# Nanobody variants against a phage DnaA-domain protein

A lysine on a helix rich in methionine and serine marks the binding site on the target, a chromosomal replication initiator DnaA C-terminal domain-containing protein from Caudoviricetes. The sequence shown may be a single domain of that protein.

Target sequence: MNCQKLKNDFINMKDKTLKEVCDILRKYDMNWEISLSYFVAGLFGVDRADMLSKDRSKDIVYARWFYWYVLREVCKKDYETIAQEVSIDDAIFVTSSIYQGISNMQELISSNSFYRDKWMIVKSMVSLKKPA

Starting nanobody (VHH) sequence: QVQLVESGGGSVQAGGSLRLSCAASGSNLNFLLTAWFRQAPGKGREGVAVIGVQPMYADAVKGRFTISQDNAKNTLYLQMNSLKPEDTAMYYCAAEGYGSTTTGDGEYSFFDYWGQGTQVTVSS

Folding the sequences together gives this model.
Amino acid sequence: MNCQKLKNDFINMKDKTLKEVCDILRKYDMNWEISLSYFVAGLFGVDRADMLSKDRSKDIVYARWFYWYVLREVCKKDYETIAQEVSIDDAIFVTSSIYQGISNMQELISSNSFYRDKWMIVKSMVSLKKPA
Amino acid sequence: QVQLVESGGGSVQAGGSLRLSCAASGSNLNFLLTAWFRQAPGKGREGVAVIGVQPMYADAVKGRFTISQDNAKNTLYLQMNSLKPEDTAMYYCAAEGYGSTTTGDGEYSFFDYWGQGTQVTVSS
Repeated sequence: MNCQKLKNDFINMKDKTLKEVCDILRKYDMNWEISLSYFVAGLFGVDRADMLSKDRSKDIVYARWFYWYVLREVCKKDYETIAQEVSIDDAIFVTSSIYQGISNMQELISSNSFYRDKWMIVKSMVSLKKPA
Repeated sequence: QVQLVESGGGSVQAGGSLRLSCAASGSNLNFLLTAWFRQAPGKGREGVAVIGVQPMYADAVKGRFTISQDNAKNTLYLQMNSLKPEDTAMYYCAAEGYGSTTTGDGEYSFFDYWGQGTQVTVSS
């Protein structure tokens, strides 16, 4: 594995098209869950590290909620498991925050084509993913 | 409820072409995630092409297969060019429903509606 090459390919994910993000993910044959965090960050045009942090910028928060929603709906993880897995280093998220963020994103997906279309893209990618 | 009927399968020599059709009734495909899957004997069912916001393809068929949808006819198509023996499989049309289902062993599927399948056989 070439860690420097991986970092270079994911720099400025906000400037990459969906095709470019998908090509990068397939190139590295990465763990699907790790790949989902890169994929969502790219889909929203945000820095992955910011998305996984406690950054409260509106665009970052929405991307973070969407990532949690994907973990819930695609990976079928319960809220407690999500809270444990997304809490890294100093960024600690409690279960109630995960529940609220996912609930807020479900409402956005149901009422807003911007989020609905992004969710459709995720479902398309997952449907073509080969099992490990 | 959505009903899906595939047609267009058959036998063809390697390098040939086939066009699969999937006629839908009961709901408008324009609002649903739709896809073609295939299953070779002794293997698991795998996604071939999906269309929602834009077409997406499995690596094995990229550049050779084209998924499309005619909303006026409520019909999904798969144009298959440069066919290889490895493409031999039962091909299924699928459409999104109201819930997600797992297909066992941790696989995930958003498709509740499936056709009966059409056989594609590619000989050397």

All structures and binding effects described here are computational predictions, not measurements. Numbering runs sequentially along each chain and follows no antibody scheme.

That lysine, the target's Lys123, forms a salt bridge with the starting binder's Glu96. All three binder CDR loops contact the surrounding helix, which includes the target's Met120, Ser124, Ser127 and Leu128. Each variant is built on and compared with the baseline, the best design up to that point.

## 1. Leucine in place of Glu107

This CDR3 replacement is computed to be neutral, and the baseline stands. Glutamate packs against the target's Pro131, whereas leucine only grazes it, and the binder's Tyr108 loses its packing on the target's Val74. Trading the charge for a hydrophobic side chain appears insufficient for a gain.

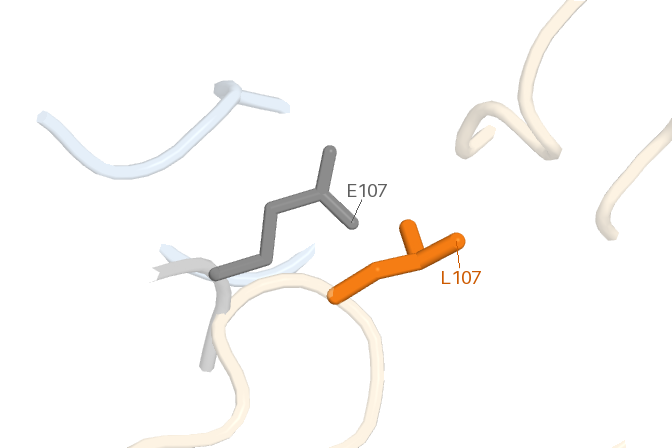
Leucine in place of Glu107, with the old binder laid onto the new pose and no target residue near enough to draw; close-ups show old side chains in gray, new ones in orange and target residues in blue. Here and below, any dashes link polar atoms that lie close in one sampled model; the text goes by what most predictions agree on, which may be fewer bonds.

## 2. Proline in place of Glu107

Proline at the same position is computed to be favorable and enters the baseline. It packs on the target's Ser127 instead of Pro131. The gain comes despite the binder's Met56 and Tyr108 losing their packing on the target's Ser124 and Val74, respectively. Since leucine brings no benefit, proline's compact ring or its restraint of the backbone probably matters more than removal of the charge.

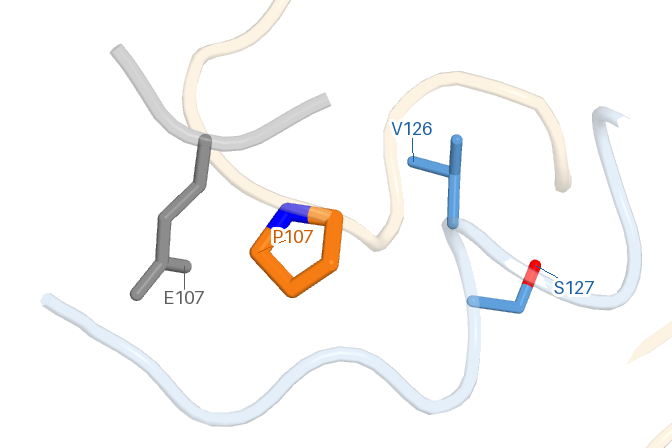
Proline in place of Glu107 beside the target's Val126 and Ser127, with the old binder laid onto the new pose.

## 3. Leucine in place of Gly52, arginine in place of Glu96

Together, these CDR2 and CDR3 replacements are computed to be strongly unfavorable and are discarded. No reliable binding pose emerges. In the baseline, Gly52 brushes the target's Met120 and Glu96 pairs with its Lys123. Leucine may crowd the helix, and arginine would turn a salt bridge into a repulsion, but their effects cannot be separated.

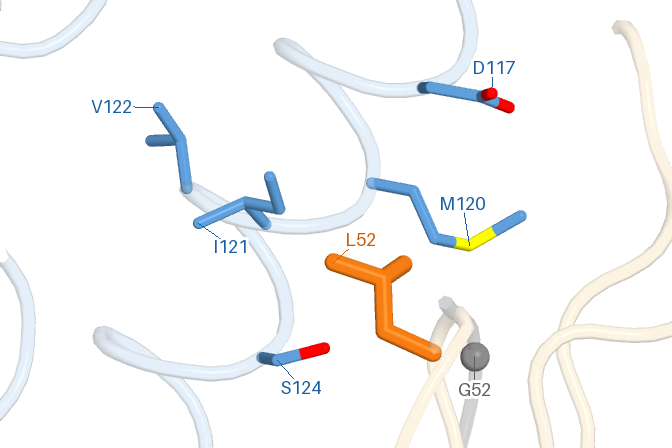
Leucine in place of Gly52, laid onto the baseline pose, with the target's Asp117, Met120, Ile121, Val122 and Ser124.

## 4. Tyrosine in place of Phe111

The computed effect of this CDR3 replacement is favorable, and it is carried forward. Tyrosine keeps phenylalanine's packing on the target's Ser127 and adds a hydrogen bond to it. An aromatic ring bearing a hydroxyl seems well matched to this small polar residue.

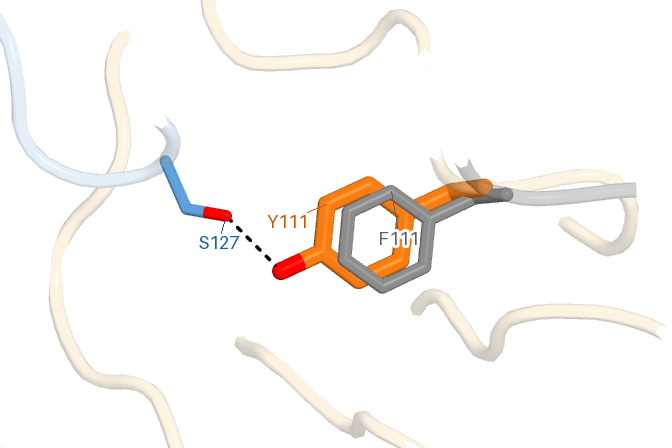
Tyrosine in place of Phe111 beside the target's Ser127.

## 5. Asparagine in place of Leu32

In CDR1, this replacement is computed to make little difference and is not kept. Leucine has no consistent target contact in the baseline, and asparagine only skims the target's Met120 and Lys123, apparently too lightly to matter.

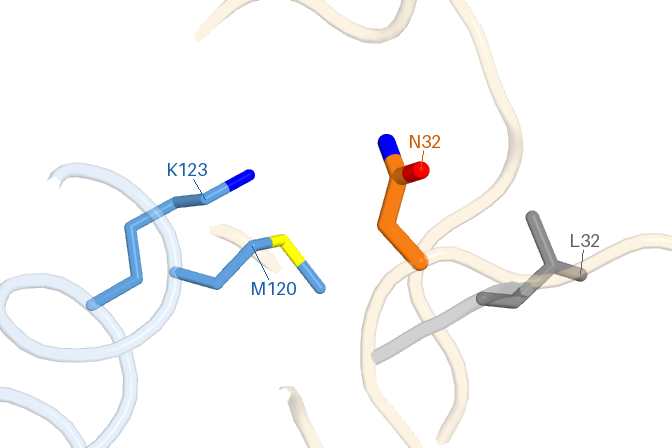
Asparagine in place of Leu32 with the target's Met120 and Lys123.

## 6. Proline in place of Gly52, methionine in place of Thr102

This pair is computed to be unfavorable, so the baseline remains. In CDR2, proline packs on the target's Met120, where glycine only brushes Met120 and Ser124. In CDR3, methionine packs on the target's Lys76, but the backbone hydrogen bond from position 102 to that lysine disappears. The binder's framework Glu46 also loses its packing on the target's Pro131. These losses may outweigh the new packing, although neither replacement can be singled out.

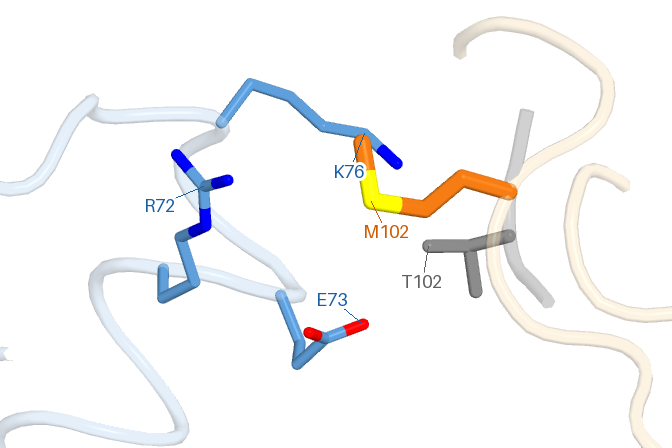
Methionine in place of Thr102 with the target's Arg72, Glu73 and Lys76.

## 7. Glycine in place of Thr102, tyrosine in place of Phe110

The two CDR3 replacements are computed to be neutral in combination and are set aside. Glycine preserves the backbone hydrogen bond to the target's Lys76, which evidently does not need threonine's side chain. Tyrosine packs on the target's Lys123 and Val126, as phenylalanine does, but no longer on Trp119.

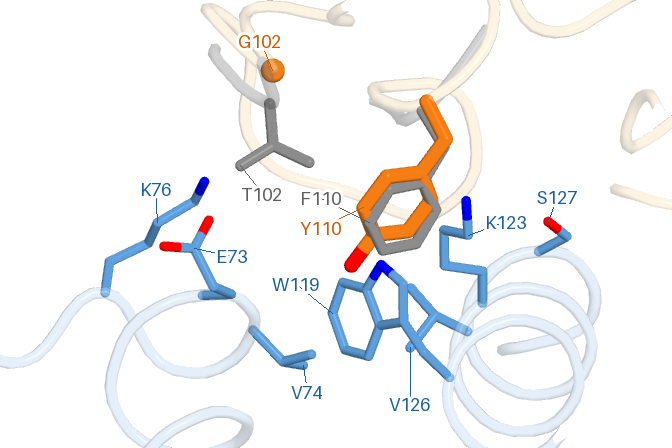
Glycine in place of Thr102 and tyrosine in place of Phe110, with the target's Glu73, Val74, Lys76, Trp119, Lys123, Val126 and Ser127.

## 8. Methionine in place of Phe31

No clear change is computed for this CDR1 replacement, and Phe31 stays. Phenylalanine grazes the target's Met120, while the more flexible methionine grazes both Met120 and Arg116. Neither packs firmly.

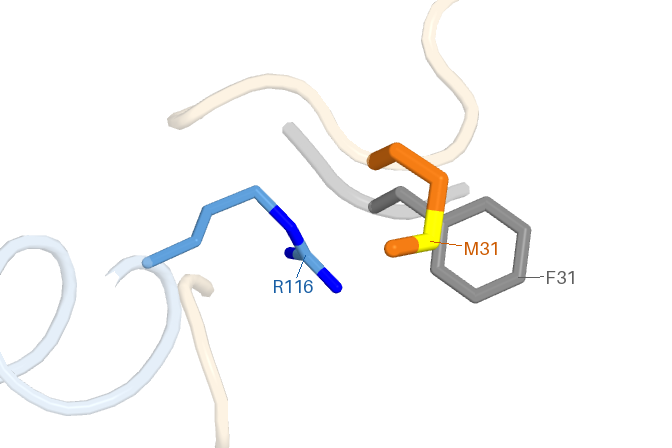
Methionine in place of Phe31 near the target's Arg116.

## 9. Asparagine in place of Phe31

Asparagine is likewise computed to be neutral and is not adopted. It makes the same marginal contact with the target's Met120 as phenylalanine. Aromatic, sulfur-containing and small polar side chains fare alike, suggesting that position 31 is peripheral.

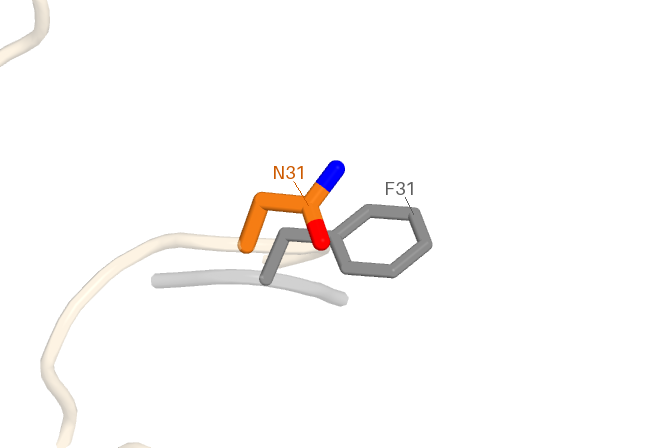
Asparagine in place of Phe31, with no target residue close enough to draw.

## 10. Aspartate in place of Val50

This CDR2 replacement is computed to be highly unfavorable and is rejected. Valine packs on the target's Ser124 and Leu128, whereas the aspartate variant has no dependable pose. A likely cause is the cost of stripping water from a carboxylate and pressing it against leucine with no compensating charge.

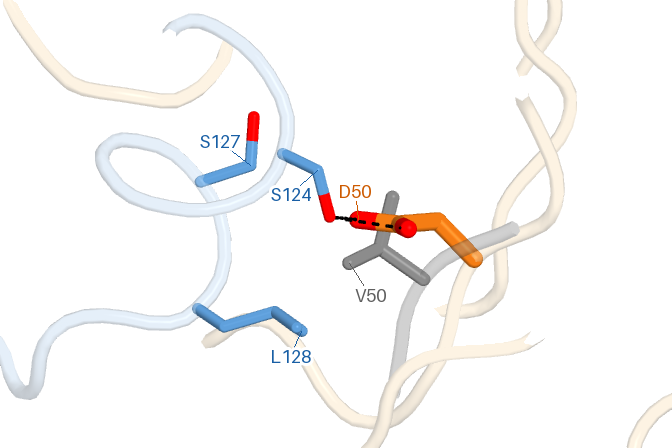
Aspartate in place of Val50 with the target's Ser124, Ser127 and Leu128.

## 11. Methionine in place of Thr34, tyrosine in place of Phe110

This CDR1 and CDR3 combination is computed to be favorable, and both replacements join the baseline. Neither threonine nor methionine at position 34 contacts the target consistently. Tyr110 again packs on the target's Lys123 and Val126 and gives up Trp119. The contacts do not explain the gain. Methionine might act within the nanobody, but neither replacement is tested alone, so the credit belongs to the pair.

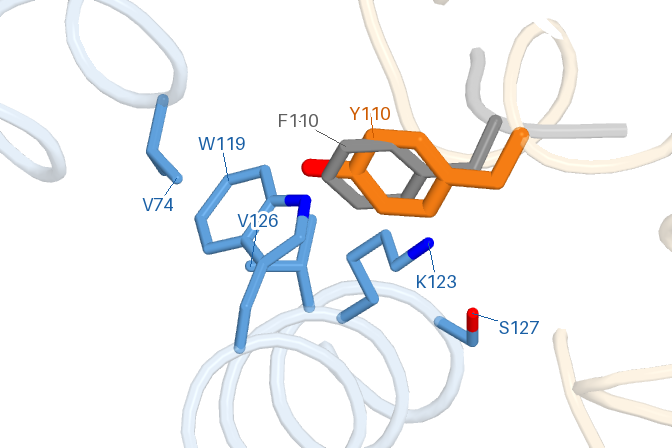
Tyrosine in place of Phe110 with the target's Val74, Trp119, Lys123, Val126 and Ser127.

## 12. Asparagine in place of Tyr111

A large unfavorable effect is computed, and Tyr111 is retained. Tyrosine both packs on and hydrogen-bonds to the target's Ser127; with asparagine, no pose is predicted with confidence. Asparagine can form hydrogen bonds, yet phenylalanine supports a pose without one, so the ring's bulk and reach are probably the main requirement.

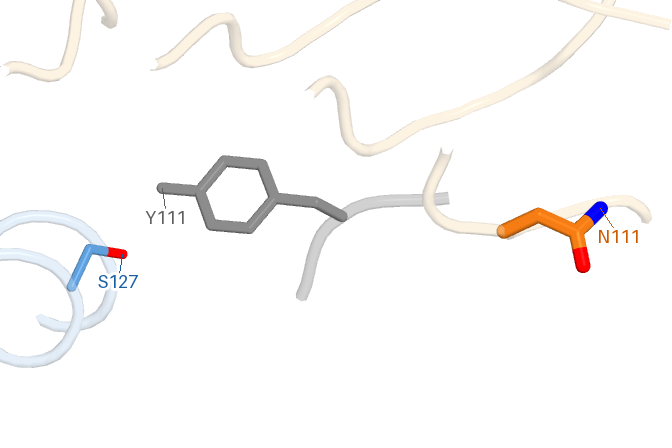
Asparagine in place of Tyr111, laid onto the baseline pose, with the target's Ser127.

## 13. Glutamate in place of Asp105

Lengthening this acidic CDR3 side chain is computed to be neutral, leaving the baseline unchanged. Both residues make only slight contact with the target's Lys76, and the extra methylene yields no salt bridge.

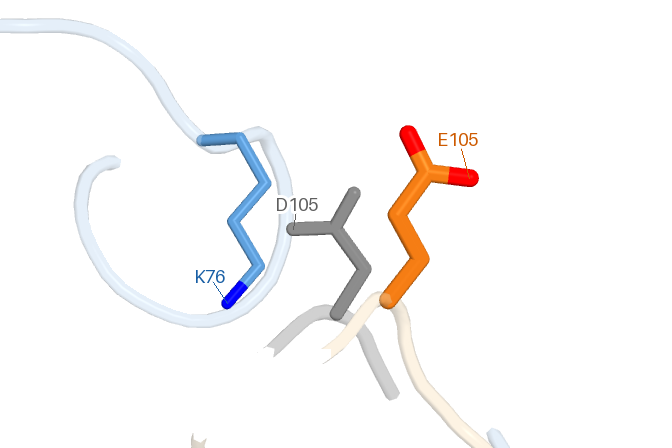
Glutamate in place of Asp105 near the target's Lys76.

## 14. Valine in place of Tyr57

The computed effect of this CDR2 replacement is negligible, and it is not kept. Tyrosine and valine each just reach the target's Leu128, so this ring appears to contribute little.

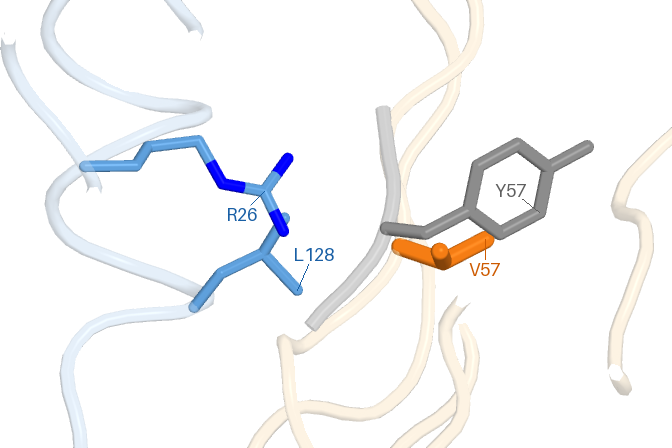
Valine in place of Tyr57 with the target's Arg26 and Leu128.

## 15. Asparagine in place of Tyr57, arginine in place of Tyr111

Replacing both tyrosines is computed to be strongly unfavorable, and the variant is dropped. It has no reliable pose. In the baseline, Tyr57 only grazes the target's Leu128, while Tyr111 packs on and hydrogen-bonds to its Ser127. Variants 12 and 14 make position 111 the likelier cause, but asparagine at position 57 may contribute.

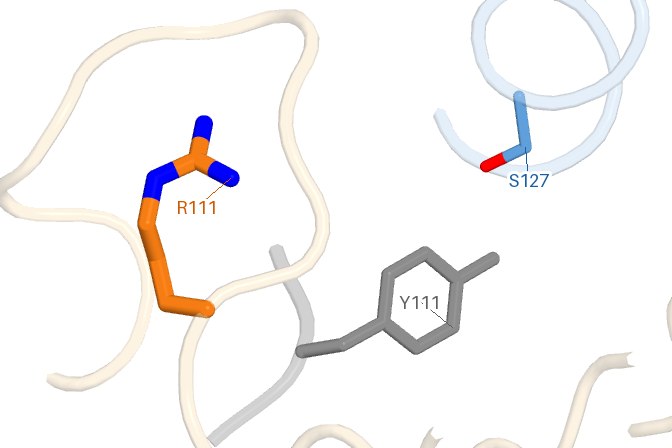
Arginine in place of Tyr111, laid onto the baseline pose, with the target's Ser127.

## 16. Leucine in place of Tyr110

Leucine at this CDR3 position is computed to be unfavorable, so tyrosine stays. Both pack on the target's Lys123 and Val126, leaving the difference unexplained by contact partners alone. A flat aromatic ring may cover the lysine's aliphatic chain and the valine better than a smaller, branched side chain does.

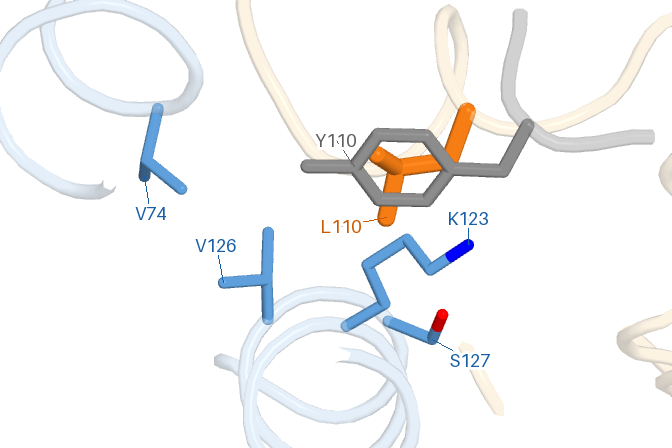
Leucine in place of Tyr110 with the target's Val74, Lys123, Val126 and Ser127.

## 17. Tryptophan in place of Asp105

This CDR3 replacement is computed to be unfavorable and is not adopted. Tryptophan packs on the target's Cys75 and Lys76, where aspartate only brushes Lys76, but the binder's Pro107 loses the packing it has on the target's Val126 in the baseline. The bulky ring may shift the loop, and it also removes a negative charge near a lysine.

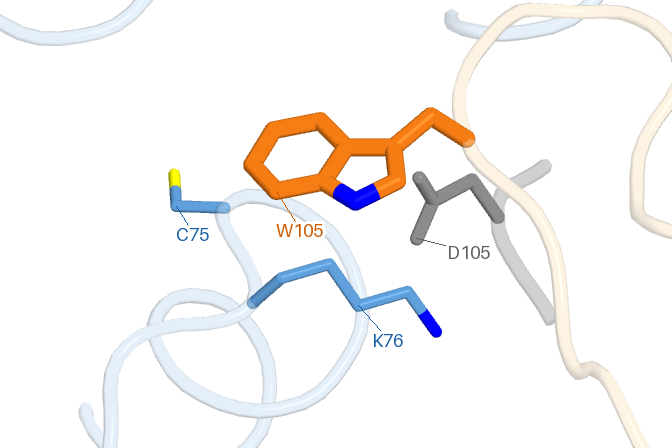
Tryptophan in place of Asp105 with the target's Cys75 and Lys76.

## The final design and what the target favors

Variant 11 is the best overall, carrying Met34, Pro107, Tyr110 and Tyr111. It is computed to be far more favorable than the starting nanobody, although confidence in its interface is only moderate.

Final sequence: QVQLVESGGGSVQAGGSLRLSCAASGSNLNFLLMAWFRQAPGKGREGVAVIGVQPMYADAVKGRFTISQDNAKNTLYLQMNSLKPEDTAMYYCAAEGYGSTTTGDGPYSYYDYWGQGTQVTVSS

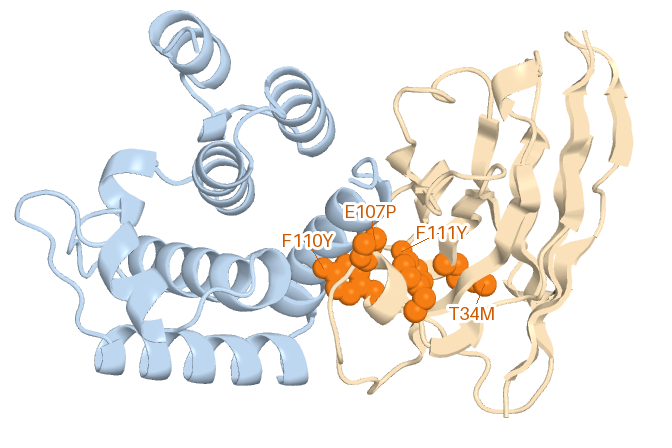
The final complex, with the target in pale blue, the binder in pale orange and side chains that differ from the start as orange spheres.

The predictions favor a binder that covers the target's helix from Asp117 to Leu128. In CDR3, they prefer an aromatic residue at position 111, with tyrosine best for hydrogen-bonding to the target's Ser127. They also prefer an aromatic ring at position 110, against the target's Lys123 and Val126, and proline at position 107, against its Val126 and Ser127. In CDR2, a nonpolar residue such as Val50 suits the target's Ser124 and Leu128. Met34 has support only in combination with Tyr110.

The binder's Leu32, Leu33, Val53 and Met56 add hydrophobic packing along the helix, while its Glu96 and Asp59 form salt bridges with the target's Lys123 and Arg26, respectively. These contacts are modelled, but their individual value is not established. Binder positions 31, 32 and 57 tolerate the single replacements tried.

The predictions disfavor aspartate at binder position 50, loss of the ring at 110 or 111, and tryptophan at 105. Enlarging Gly52 and reversing the charge of Glu96 also warrant caution, though both appear only in paired replacements.